Client: The target is an AsnC/Lrp ligand binding domain-containing transcription regulator from Streptomyces albiflavescens.

Target sequence: MRQLEEAGVIRGYRELIDPATVGRSLRVFAGVRLMRHTRANVVAFERGVTQLPEVVACHHITGNFAYLLQVEVADLPAYEDFHANQLASLPGVATVTSYVTMKTLSADPT

Starting minibinder: EPGPVDDLLAILTIDFENRRVELIIYSITRGRTLLDLRGTDEKAIFRAMRIIIEAYRRRAAAAAAAAQ

In silico complex, binder last:
């Protein structure tokens, strides 16, 4: 942890890992709408979602969704499994809209 | 299907309140929806999405090879 922090970036530790390196070749963005935006529902959801290892980032956003999740899994069957077993079990979720990109352009590693 | 392949986005909505599912295939290239599948069977919709994405990836790979 501290060696990564010494590179001058004080946040985003879990974003230093290339998804392909850990067998997570598929990136999905998931918009989550909660049934109710009470403080209790928000706290319960945020606690649940931050414990999911497939979720590499969770952004509280404006618009039709409360959250935008960046999810990384090995393939589409793995995403279906994750969605059915993990996302569906999060408290207070009304809808999940998954954006599956057909093509992802990577930054050239030189 | 031969030729260039659109940049596509698969949008899958699972509505737990109403027990409905929707799969949209949106063309970024054309700026419009190409397919809108609606139903109540989550597994069937996931299967349809997987088939469409895999077919798209095969067409995109073939188009890239032909362009070389």
């Amino acid at each position: 942890m501290r060696q990564l922090e010494e590179a001058g970036v004080i946040r985003g530790y879990r974003e230093l890992i290339d998804p392909a390196t850990v067998g997570r070749s598929l990136r999905v963005f998931a918009g989550v709408r909660l049934m109710r935006h009470t403080r209790a529902n928000v706290v319960a959801f945020e606690r649940g979602v931050t414990q999911l290892p497939e979720v590499v980032a969770c952004h509280h956003i404006t618009g039709n969704f409360a959250y935008l999740l960046q999810v990384e899994v090995a393939d589409l069957p793995a995403y279906e499994d994750f969605h059915a077993n993990q996302l569906a079990s999060l408290p207070g979720v009304a809808t999940v809209t998954s954006y599956v990109t057909m093509k992802t352009l990577s930054a050239d590693p030189t | 299907e031969p030729g260039p392949v659109d940049d596509l986005l698969a949008i899958l909505t699972i509505d737990f309140e109403n027990r409905r599912v929707e799969l949209i295939i949106y063309s970024i290239t054309r700026g419009r929806t190409l397919l809108d599948l609606r139903g109540t069977d989550e597994k069937a919709i996931f299967r349809a999405m997987r088939i469409i994405i895999e077919a798209y990836r095969r067409r995109a790979a073939a188009a890239a090879a032909a362009a070389q």

Consultant: All structures and binding effects discussed here are computed predictions, not experimental measurements.

Client: How does F46I+Y56H in the binder compare with the starting design, our initial reference?

Consultant: It underperforms in silico. On the binder's helix, F46 lies against target Y79, E80 and H83, while the smaller I46 reaches only E80. H56 still meets target M102, as Y56 does. Lost aromatic coverage may be the cost, though the mutations are not separated.

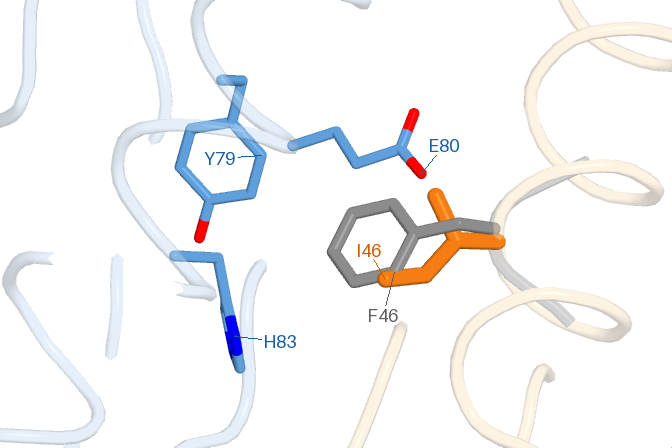
F46I beside target Y79, E80 and H83, with the old side chain gray, the new orange and target residues blue. Each close-up shows one of several predicted models, with close polar atoms joined by dashes; the description keeps to bonds found in a majority of the models.

Client: What about A10G+I11S, in the binder's first strand?

Consultant: This candidate underperforms severely in silico, with no reliable bound structure. In the reference, A10 hydrogen-bonds backbone to backbone with target V100, and I11 rests on target Y99. Glycine could loosen the strand, while serine offers little hydrophobic surface.

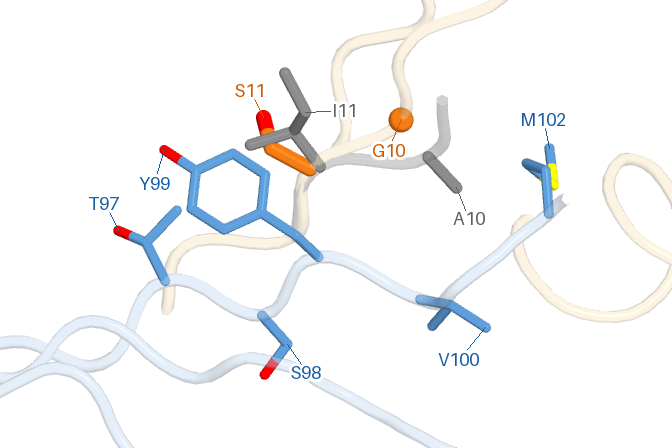
A10G+I11S near target T97, S98, Y99, V100 and M102.

Client: And I11T+F46Y?

Consultant: It underperforms by a wide margin in silico, and its placement is uncertain. Threonine keeps isoleucine's branching but puts a polar group by target Y99, while tyrosine adds a hydroxyl near target Y79, E80 and H83. Either could disturb the packing.

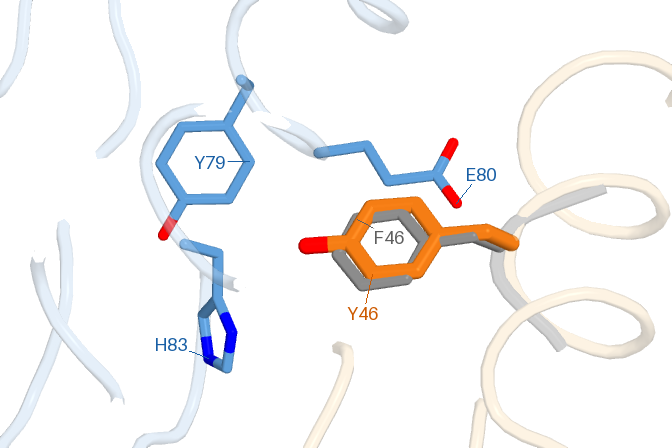
F46Y with target Y79, E80 and H83.

Client: What does I14A do?

Consultant: It outperforms in silico and becomes the reference. This strand position keeps its backbone hydrogen bond to target V96 but stops touching target H83, which now hydrogen-bonds to binder E42. The smaller side chain plausibly makes room for that arrangement.

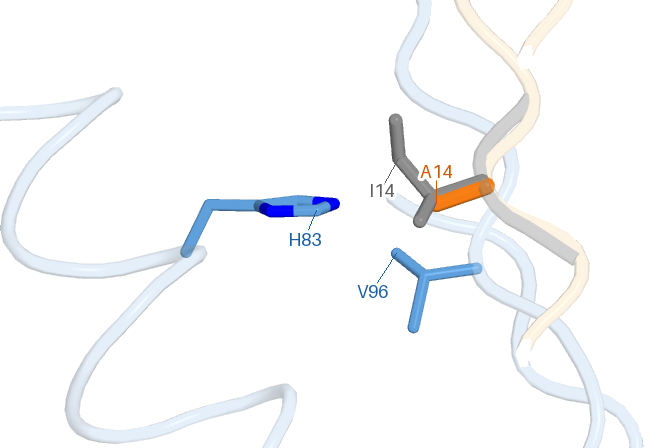
I14A beside target H83 and V96.

Client: How about L9K+F46I?

Consultant: In silico, it underperforms heavily. Strand residue L9 lies against target Y99 and T101, whereas charged K9 only grazes Y99, V100 and M102. I46 retains target E80 and H83 but loses Y79. Thinner hydrophobic packing at both sites may outweigh a salt bridge gained between binder R50 and target E80.

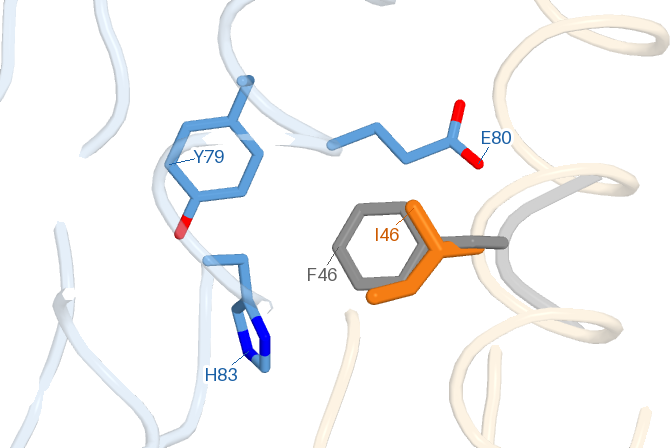
F46I against target Y79, E80 and H83.

Client: What happens with A14E+M49A?

Consultant: This pair underperforms sharply in silico. E14 keeps the backbone bond to target V96 but brings bulk, now charged, back against target H83. On the helix, M49 contacts target V100, while A49 merely brushes target L76. Crowding at one site and a gap at the other could both contribute.

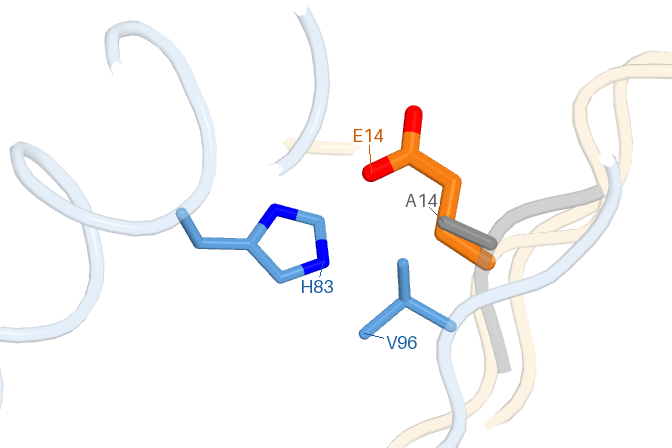
A14E next to target H83 and V96.

Client: And A60K?

Consultant: It ties with the reference in silico and is not kept. A60, farther along the helix, has no stable target contact, and lysine only skims target K103, suggesting a peripheral position.

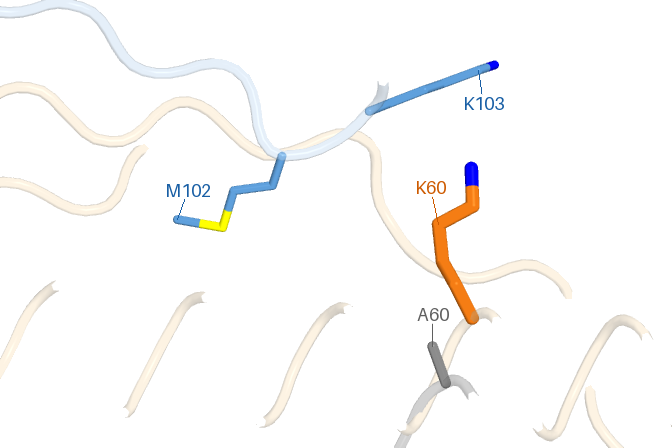
A60K near target M102 and K103.

Client: How does F46K+I53M fare?

Consultant: It greatly underperforms in silico, yielding no dependable complex. Lysine replaces the ring against target Y79, E80 and H83 with a charged chain. Flexible methionine replaces helix residue I53, which contacts target L76, V100 and M102. Losing the ring is a plausible cause, but is not isolated.

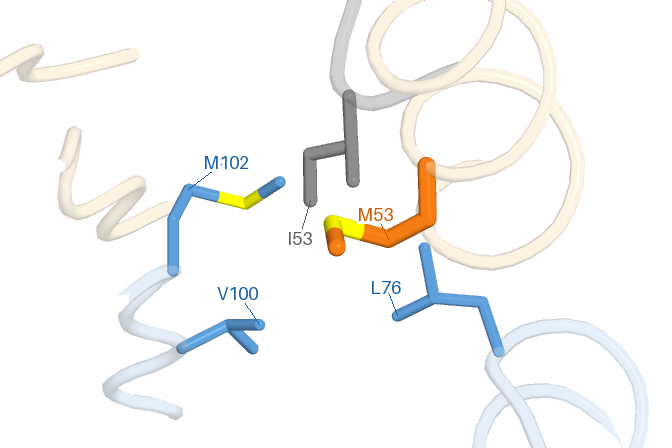
I53M, overlaid on the reference pose, with target L76, V100 and M102.

Client: What about I53W alone?

Consultant: The result is level in silico, so I53 stays. Tryptophan keeps target L76 and M102 but loses V100, while binder M49 gains contact with target L76. The site seems to tolerate a larger hydrophobic group without rewarding it.

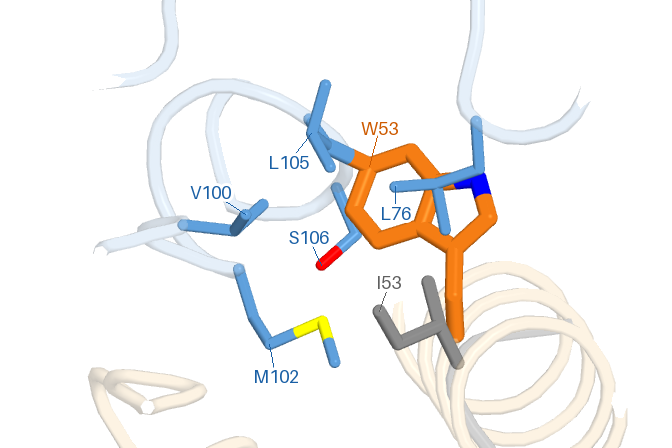
I53W among target L76, V100, M102, L105 and S106.

Client: And F16M+R57I?

Consultant: Little changes in silico, and the reference stands. In the loop after the first strand, M16 preserves F16's contacts with target A88, V93 and A94, including the backbone bond, but loses V96. Helix residue R57 only grazes target M102, and I57 makes no lasting contact. Binder D7 loses its salt bridge to target K103. Methionine appears to be an adequate hydrophobic substitute.

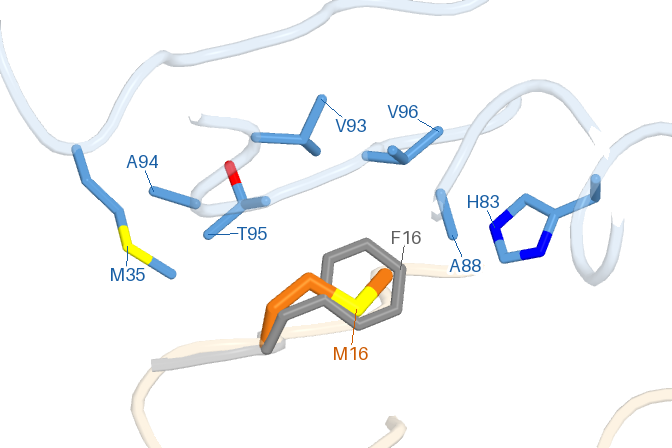
F16M with target M35, H83, A88, V93, A94, T95 and V96.

Client: What comes of F46P+M49W?

Consultant: The candidate outperforms in silico and takes over as reference. P46 hardly reaches target E80, but W49, roughly a helical turn along, covers target Y79, E80 and H83 while keeping M49's contact with V100. Tryptophan seems to inherit F46's role, though neither mutation is tested alone. The gain comes despite losing the binder's D7 salt bridge and E42 hydrogen bond.

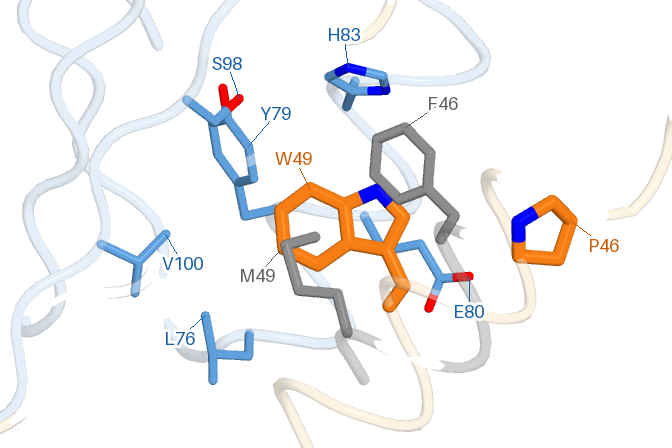
F46P+M49W, with the old binder overlaid on the new pose, near target L76, Y79, E80, H83, S98 and V100.

Client: How about D7E+L9I?

Consultant: It matches the reference in silico and is not adopted. Loop residue D7 lightly touches target M102 and K103, while E7 has no persistent contact. I9 rests on target T101 instead of Y99, apparently an even hydrophobic trade.

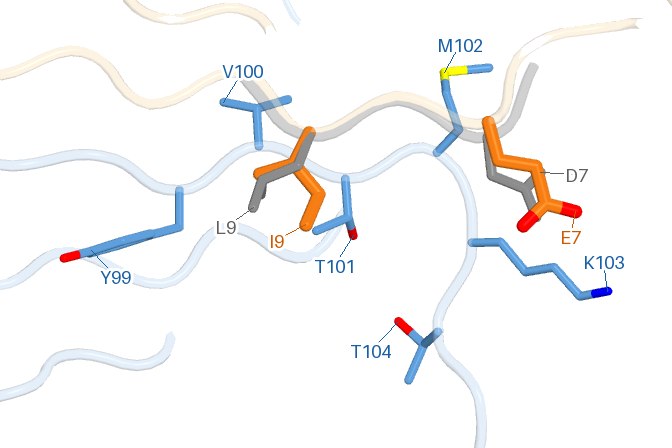
D7E+L9I alongside target Y99 through T104.

Client: And E22R+Y56L?

Consultant: In silico, this outperforms the reference and replaces it. Position 22, on the second strand, makes no steady target contact with either residue. L56 keeps target L76 and M102 but gives up tyrosine's packing and hydrogen bonds with V100 and T101, while binder A55 gains target M102. Leucine may seat the helix better, though an indirect effect of the charge reversal remains possible.

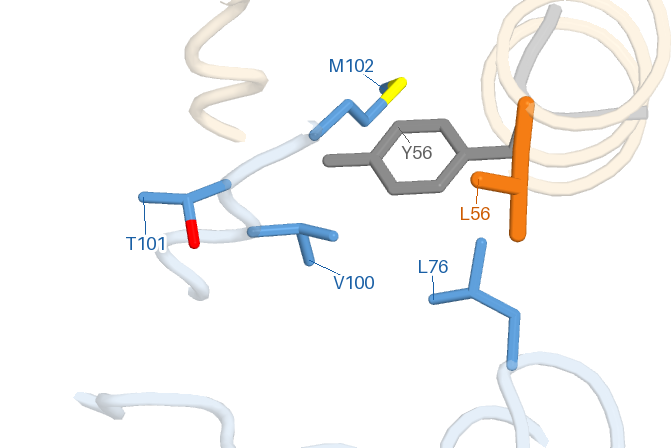
Y56L with target L76, V100, T101 and M102.

Client: What does L12I+L56V give?

Consultant: It underperforms in silico. Strand residue I12 keeps the backbone bond to target S98 and adds packing there, and V56 still meets target L76 and M102. However, binder A55 loses target M102, and binder R59 loses its hydrogen bond to target K103's backbone. These beta-branched replacements may shift the helix.

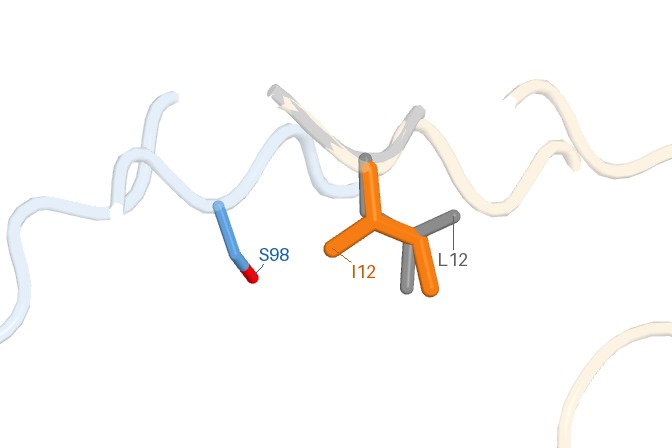
L12I beside target S98.

Client: And L12V alone?

Consultant: That underperforms markedly in silico. The backbone bond to target S98 survives, and binder W49 gains target S98 and V100, but binder A55 loses target M102 and binder R59 loses target K103. Local contacts do not explain the drop; leucine's shape may support the helix's position.

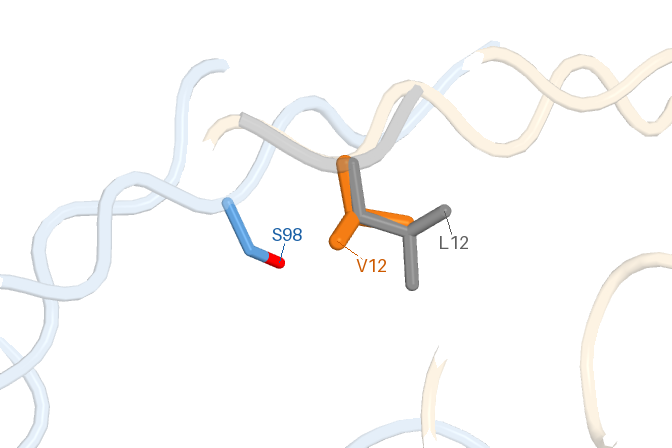
L12V beside target S98.

Client: What about E17G+R59K?

Consultant: It underperforms drastically in silico, with no trustworthy binding geometry. In the reference, loop residue E17 forms a salt bridge with target R33 and a backbone bond with target A94. Helix residue R59 lies against target M102 and K103 and hydrogen-bonds to K103's backbone and T104. Glycine cannot form that salt bridge, and lysine lacks arginine's broad hydrogen-bonding group, so either may be responsible.

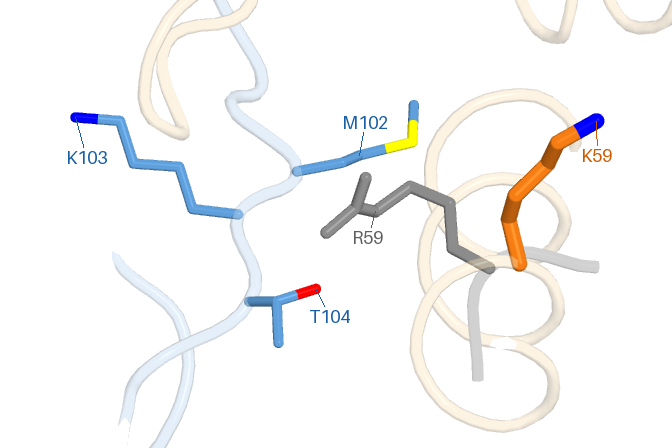
R59K, overlaid on the reference pose, with target M102, K103 and T104.

Client: Which design is best overall?

Consultant: The one carrying I14A+E22R+F46P+M49W+Y56L. It far outperforms the starting design in silico, with a confidently predicted interface.

Final sequence: EPGPVDDLLAILTADFENRRVRLIIYSITRGRTLLDLRGTDEKAIPRAWRIIIEALRRRAAAAAAAAQ

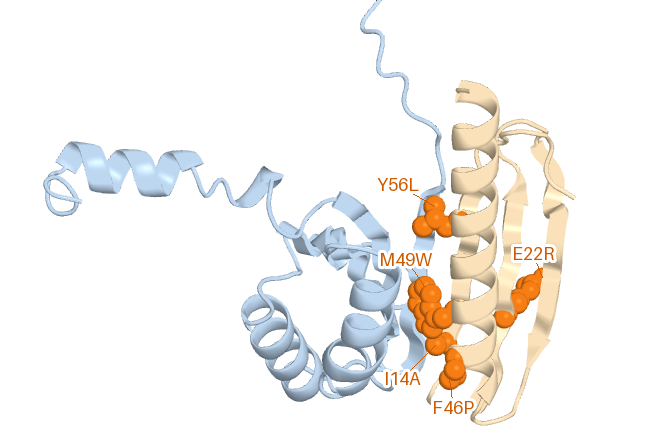
The final complex, with the target pale blue, the binder pale orange and side chains differing from the start as orange spheres.

Client: So what does this target want from a binder?

Consultant: The predictions favor strand pairing, with the backbones of binder L8, A10, L12, A14 and F16 bonded to target M102, V100, S98, V96 and A94. They favor hydrophobic side chains at binder 9 and 11 near target Y99, leucine at 12, a small residue at 14, and phenylalanine or methionine at 16 against target A88 and V93.

On the binder's helix, they favor an aromatic ring over target Y79, E80 and H83, best supplied here by W49 paired with P46, and hydrophobic residues at 53 and 56 around target L76 and M102. The best design also keeps polar links from binder E17 to target R33, R50 to target E80, and R59 to target K103 and T104.

The predictions argue against beta-branched residues at binder 12, most clearly valine. On evidence from paired mutations only, they also discourage glycine or polar substitutions at 9 to 11, glutamate at 14, dropping the helix's aromatic ring without a replacement, and changing E17 and R59 together.